# Mutating a minibinder against a bacteriophage protein

The target was a bacteriophage protein with this sequence: MIIKSNLLRAALVCVAKNDPRYYLYGVHITSKYLESTNGHVALRLEHGVNTRRQAIVQFHGKIPKKAETTELHFTKEPYAVHRDIAGVRVGFTVLSMLDGLFPDLDRVIPKKVENGIPHFQAEYLAYPYEMFKADSGFITVSMYPSGMTDSCLMKFSDNINQRYGNPQFVVMPCRV

The starting minibinder had this sequence: MDDDYDEDDEYRYSFLPLADYGNTLQQRHRDDPEGIARLKAAYRALVDGEISDEEFRARAEEIFR

All structures and outcomes below were computed rather than measured, by predicting each complex and assessing its interface.

Step 1. According to the model, the binder mutation L16E likely enhanced binding. In helix 2, Leu16 had packed against target Pro103, and the glutamate did the same. Binder Tyr11 lost its packing on target Thr149 and Cys174, and binder Asn23 drew away from target Gly100, so the contacts did not explain the gain. L16E was carried forward.

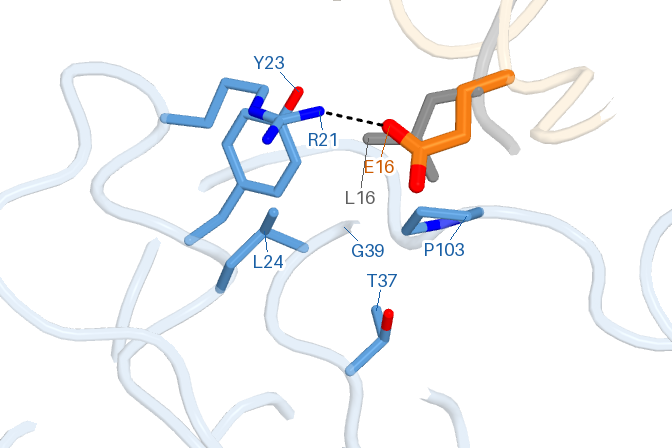
L16E is shown with the old side chain in gray, the new one in orange, and target residues including Arg21, Tyr23 and Pro103 in blue. These views use one predicted model apiece and draw its polar contacts as dashes; the discussion ignores those that don't recur across predictions.

Step 2. For L39I, the predicted verdict on binding was unfavorable. Leu39, in binder helix 3, had lightly touched target Leu101, whereas isoleucine, which branches closer to the backbone, made no lasting contact. Binder Gln26 also lost its hydrogen bond to target Asp99. New packing of binder Phe15 on target His40 and Val41, and a salt bridge from binder Glu16 to target Arg107, did not compensate. Leucine was retained.

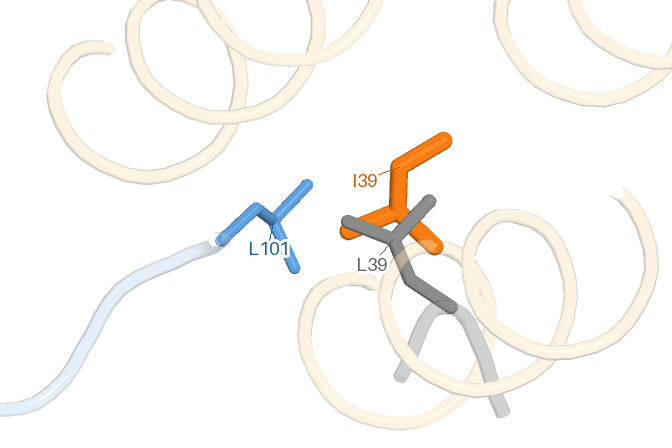
L39I is shown beside target Leu101.

Step 3. Owing to L39A, the modeled complex weakened greatly. Alanine did not reach target Leu101, the binder shifted, and its Gln26 again lost the hydrogen bond to target Asp99. Together with step 2, this suggested that Leu39 mattered more than its light contact implied, perhaps by holding the binder's helices in position. The mutation was discarded.

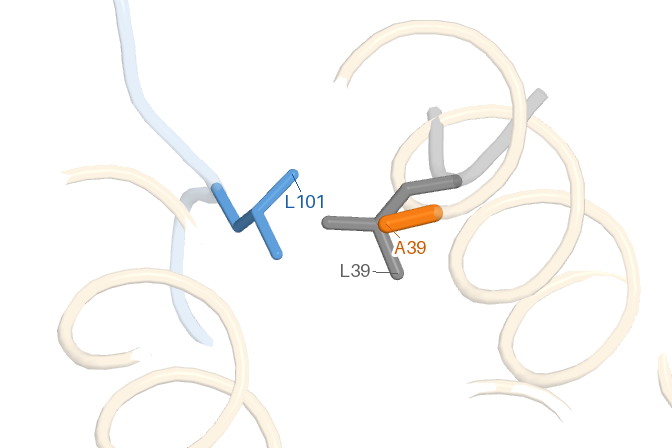
L39A is shown beside target Leu101.

Step 4. If N23I+K40F were made, the prediction indicated, binding would probably be severely compromised. Asn23, in binder helix 2, had packed on target Tyr23 and Leu101, hydrogen bonding to the former and to the backbone of the latter. Lys40, in binder helix 3, had formed a salt bridge with target Asp99. Neither nonpolar replacement could supply such polar bonds, and the variant could not be placed reliably on the target. The pair was dropped, with each mutation's share of the loss unknown.

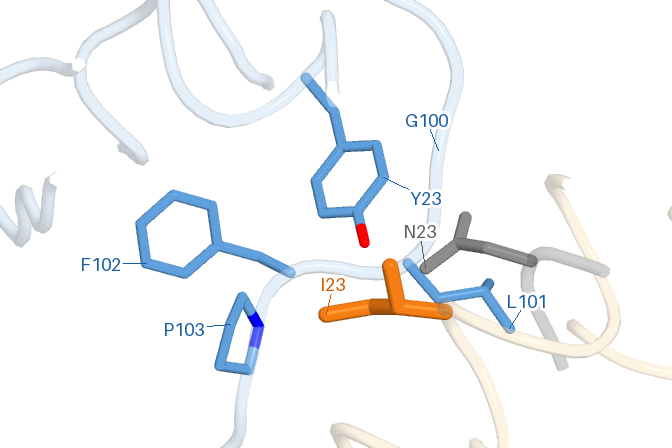
N23I is shown near target Tyr23 and Gly100 to Pro103, with the variant laid onto the earlier design's pose.

Step 5. The modeling suggested that N23D+K40Q, versus the best design so far, greatly loosened binding. Although both residues stayed polar, no dependable arrangement of the complex emerged. Aspartate resembles asparagine in shape but lacks its hydrogen bond donor, which the backbone of target Leu101 may have required, and glutamine has no charge to pair with target Asp99. Either change could have been responsible, and neither was kept.

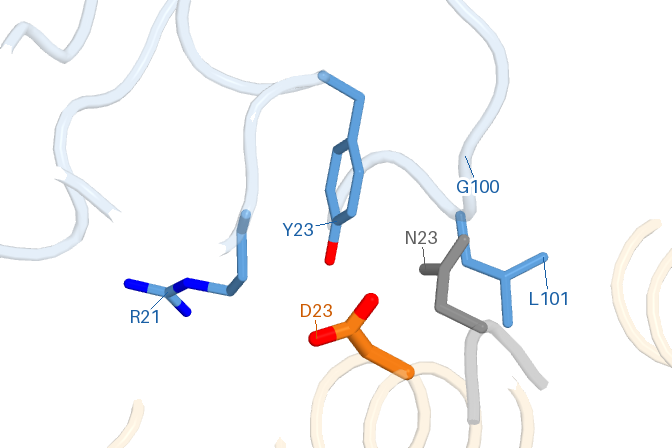
N23D is shown with target Arg21, Tyr23, Gly100 and Leu101.

Step 6. In the prediction, variant Y11E behaved as a binder roughly equivalent to the best design so far. Tyr11, in binder helix 1, had no persistent target contact at this stage, while glutamate formed a salt bridge with target Arg175. The cost of drawing charged groups out of water may have offset their attraction. Tyrosine stayed.

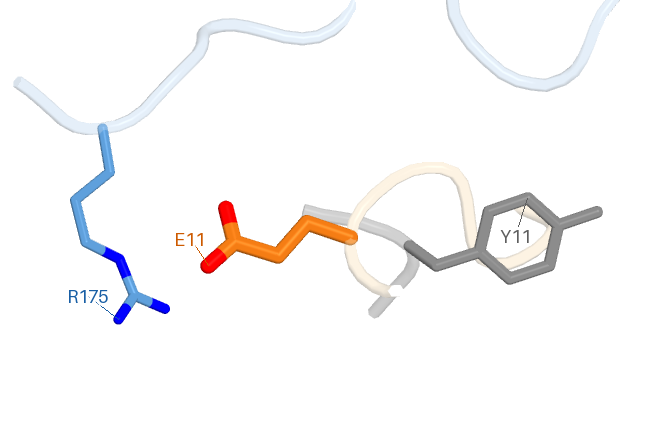
Y11E is shown with target Arg175, with the old binder laid onto the new pose.

Step 7. From what the model said, A19F+K40N likely diminished binding by a wide margin. Ala19, in binder helix 2, had rested against target Pro103, and binder Lys40 had paired with target Asp99. The variant found no convincing position on the target. A phenyl ring may have been too bulky for the space a methyl group had filled, but that effect could not be separated from removal of the lysine. Both mutations were set aside.

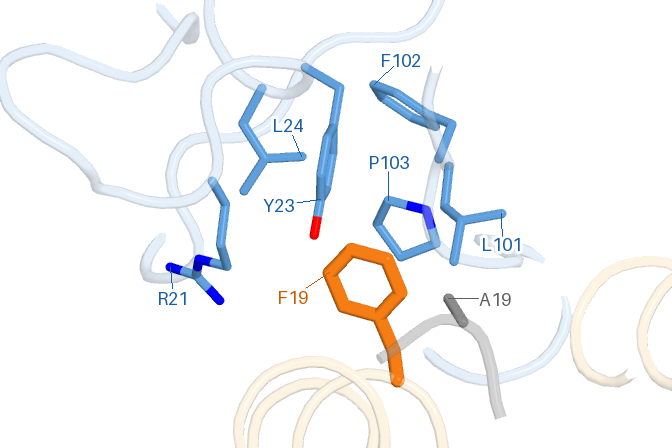
A19F is shown among target residues including Tyr23, Leu101 and Pro103.

Step 8. For Q26Y, the computed verdict on binding was neutral. Gln26, in binder helix 2, had hydrogen bonded to target Asp99. Tyrosine instead lay along the target loop at Asp99, Gly100 and Leu101, and binder Phe15 gained packing on target Val41. The added packing apparently about balanced the lost polar bond, and the mutation was not adopted.

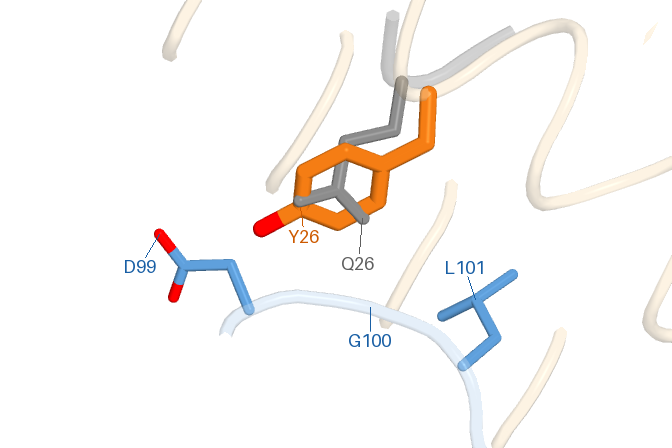
Q26Y is shown with target Asp99, Gly100 and Leu101.

Step 9. Owing to E16R, the predicted complex weakened. Binder Glu16 had packed on target Pro103, whereas arginine packed on target Arg21 and hydrogen bonded to target Tyr23. This brought positive charges close together, and their repulsion plausibly outweighed the new bond. Glutamate was retained.

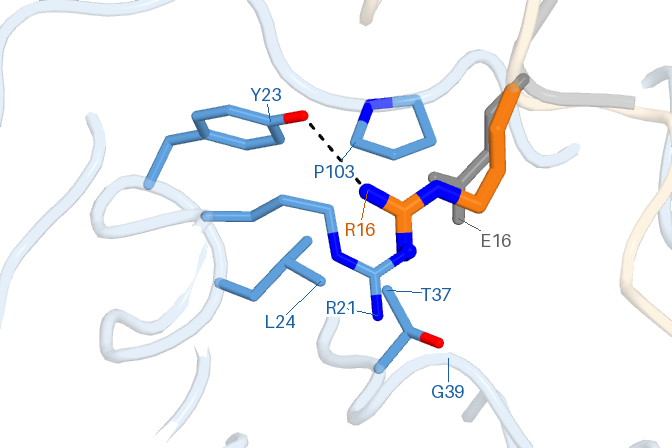
E16R is shown among target residues including Arg21, Tyr23 and Pro103.

Step 10. If Q26M were made, the model indicated, binding would probably be improved. Binder position 26 gave up its hydrogen bond to target Asp99 and packed on target Leu101 instead. Methionine is flexible and nonpolar, a natural partner for leucine. Because tyrosine had reached the same residue without benefit, the fit of the side chain seemed to matter more than contact alone. Q26M joined L16E in the best design so far.

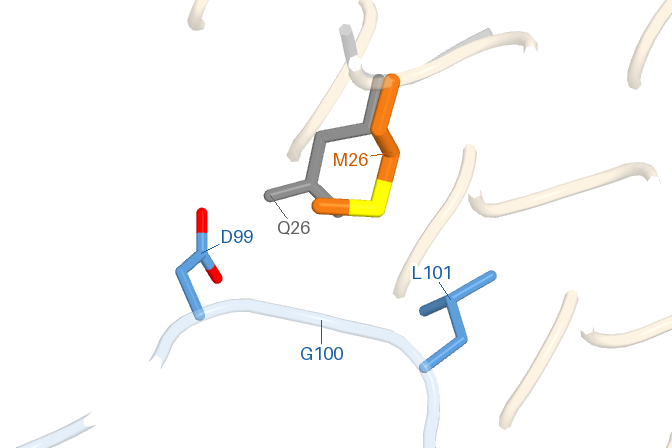
Q26M is shown with target Asp99, Gly100 and Leu101.

Step 11. The modeled complex suggested that E16I loosened binding relative to the best design so far. In that design, binder Glu16 packed on target Pro103, Asp104, Arg107 and Val108 and formed a salt bridge with Arg107. Isoleucine touched only target Arg21 and Pro103. Losing hold of the target helix bearing Arg107 and Val108 probably cost more than was gained elsewhere, where binder Asp20 hydrogen bonded to target Tyr23 and binder Met26 packed on target Asp99. The mutation was discarded.

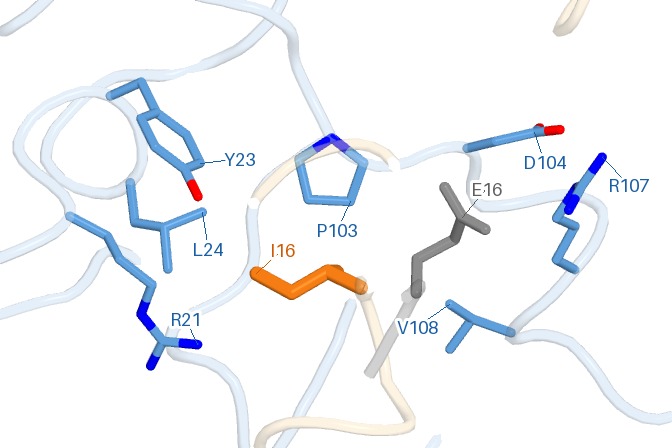
E16I is shown among target residues including Arg21, Pro103, Arg107 and Val108.

Step 12. Variant R12Q+Y43F behaved as a compromised binder in the prediction. Arg12, in binder helix 1, had packed on and hydrogen bonded to target His40. Glutamine kept the packing but bonded instead to target Gln121 and the backbone of Met172 and Pro173. In binder helix 3, Phe43 still packed on target Leu101 but, lacking the tyrosine hydroxyl, lost hydrogen bonds to the target backbone at Phe102 and Asp104. Binder Tyr13, Phe15 and Asp20 gained contacts with target Pro173, Val41 and Tyr23, respectively. The decline could not be assigned to either mutation, and both were dropped.

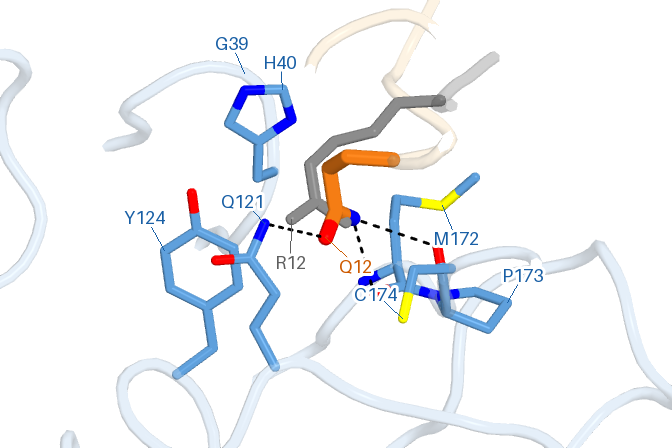
R12Q is shown among target residues including His40, Gln121, Met172 and Pro173.

Step 13. According to the model, N23L likely diminished binding sharply. The binder no longer had a reliable placement, and this time its Lys40 was unchanged, so replacing Asn23 was sufficient. Leucine is close to asparagine in size, but its side chain cannot hydrogen bond to target Tyr23 or the Leu101 backbone. A need for the amide would also fit steps 4 and 5. Asparagine stayed.

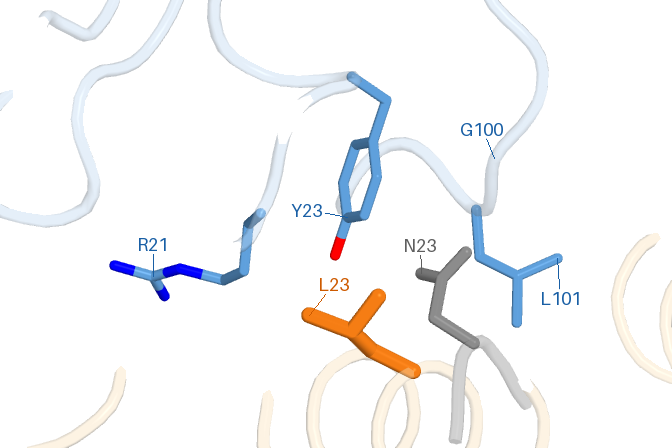
N23L is shown with target Arg21, Tyr23, Gly100 and Leu101.

Step 14. For F15P+E16F, the predicted verdict on binding was favorable. Phe15, in binder helix 2, had covered target Thr37, Gly39, Ala42, Val108 and Met172, of which proline kept only Met172. The binder shifted, and its new Phe16 packed on target Thr37, Pro103, Leu105 and Val108. The salt bridge from binder Glu16 to target Arg107 disappeared, as did packing of binder Tyr11 on target Arg175. In effect, the aromatic ring moved along by one position, where it may have fitted this largely nonpolar patch better. Neither mutation was tested alone, and they were carried forward together.

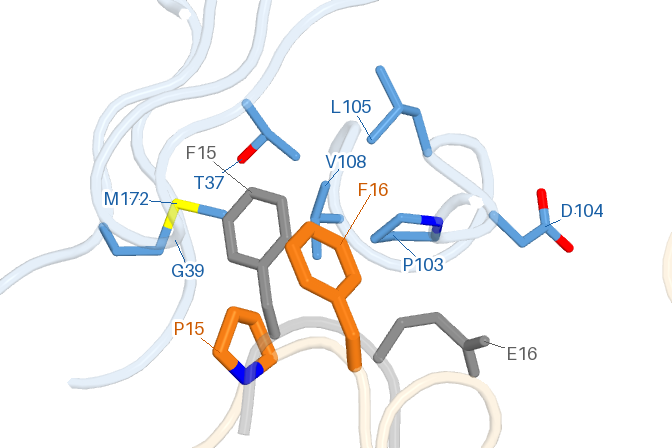
F15P+E16F is shown among target residues including Thr37, Pro103, Leu105, Val108 and Met172.

Step 15. With E61R, the modeled complex stayed about as strong as before. Position 61, in binder helix 4, had no sustained contact with the target as either glutamate or arginine, which probably explained why reversing its charge mattered so little. The mutation was not kept.

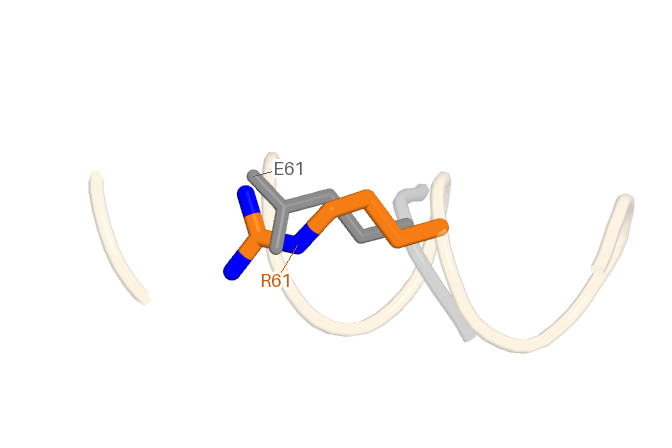
E61R is shown with no target residue near enough to be drawn.

Step 16. If L46A were made, predicted binding would be essentially untouched. Leu46, in binder helix 3, only grazed target Arg107, and alanine did likewise, while binder Lys40 gained packing on target Leu101. Compared with step 3, this showed that lightly contacting leucines could differ greatly in their tolerance of alanine. Leu46 remained.

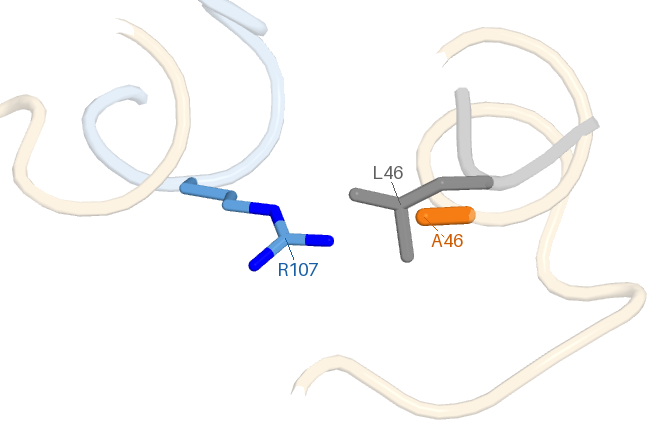
L46A is shown beside target Arg107.

Step 17. The modeled complex suggested that P17G+M26W, versus the best design so far, tightened binding. Position 17, in binder helix 2, had no lasting target contact before or after, and tryptophan packed on target Asp99, Gly100 and Leu101, as methionine by then did. Binder Tyr13 gained a backbone hydrogen bond to target Arg107, and binder Pro15 moved from target Met172 to Asp104 and Arg107. Binder Phe16 left target Leu105, and binder Lys40 lost its salt bridge to target Asp99. The broad indole ring may have covered the loop better, or glycine may have let the helix settle differently. Both mutations were carried forward.

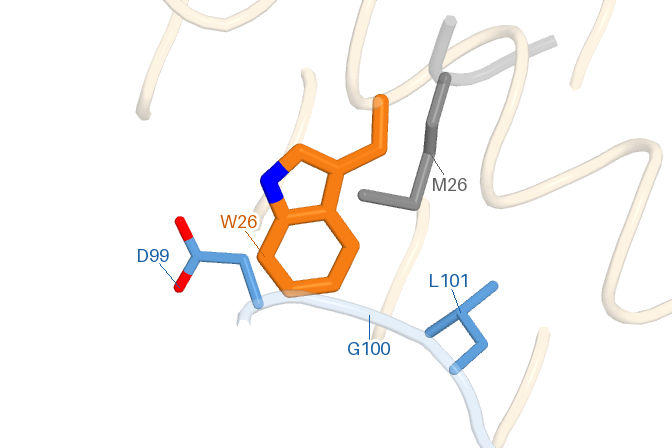
M26W is shown with target Asp99, Gly100 and Leu101.

Step 18. In the prediction, variant Y43F behaved as a binder about equal to the best design so far. Phenylalanine preserved the packing on target Leu101 and Phe102 and lost the hydrogen bond to the Phe102 backbone, so the hydroxyl appeared dispensable here. This hinted that R12Q had contributed to the loss in step 12, although binder Tyr43 had then also bonded to target Asp104 in a different pose. Tyrosine was retained.

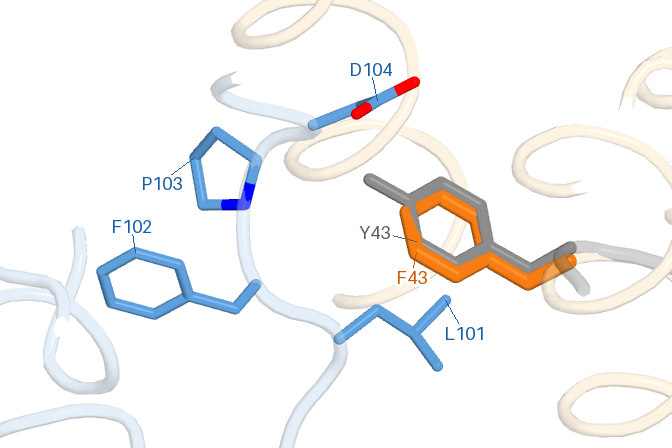
Y43F is shown with target Leu101, Phe102, Pro103 and Asp104.

The best design overall came from step 17 and carried F15P+L16F+P17G+Q26W relative to the start. Its predicted binding was far better than that of the starting design, and its interface was modeled with confidence.

Its sequence was: MDDDYDEDDEYRYSPFGLADYGNTLWQRHRDDPEGIARLKAAYRALVDGEISDEEFRARAEEIFR

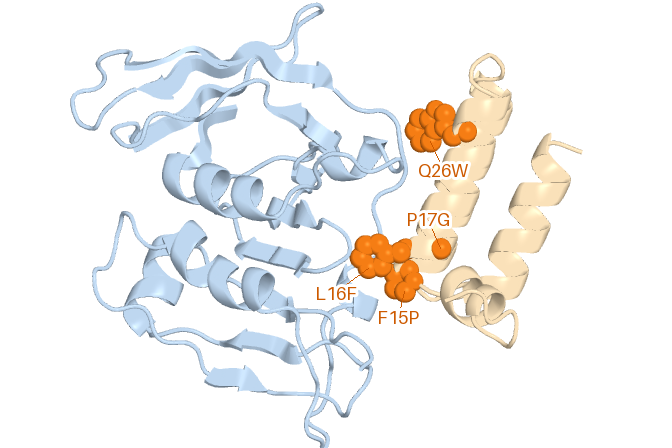
The final complex is shown with the target in pale blue, the binder in pale orange, and side chains that differ from the start as orange spheres.

The predictions favored a binder that covered the target loop from Asp99 to Asp104, along with neighboring Tyr23, Arg107 and Val108. In binder helix 2, they favored asparagine at 23, whose amide could bond to the target Leu101 backbone, and a largely nonpolar side chain at 26, either methionine or, together with Gly17, tryptophan. Phenylalanine at 16, paired with Pro15, suited the target patch around Thr37, Pro103 and Val108, while a small Ala19 sat against Pro103. In binder helix 3, Leu39 was preferred beside target Leu101, and either tyrosine or phenylalanine served at 43. Binder Gln27, Val47 and Asp53 met target Tyr22, Asp104 and Arg107, respectively, but were never varied.

The predictions disfavored replacing binder Asn23, shortening or rebranching Leu39, and placing arginine or isoleucine at 16, near target Arg21. Bulk at binder position 19 was also suspect, although it was tested only alongside another mutation. Salt bridges were a poor guide, since one was added without benefit and others were lost as predicted binding improved. Overall, the models favored well-fitted nonpolar packing around a preserved asparagine hydrogen bond.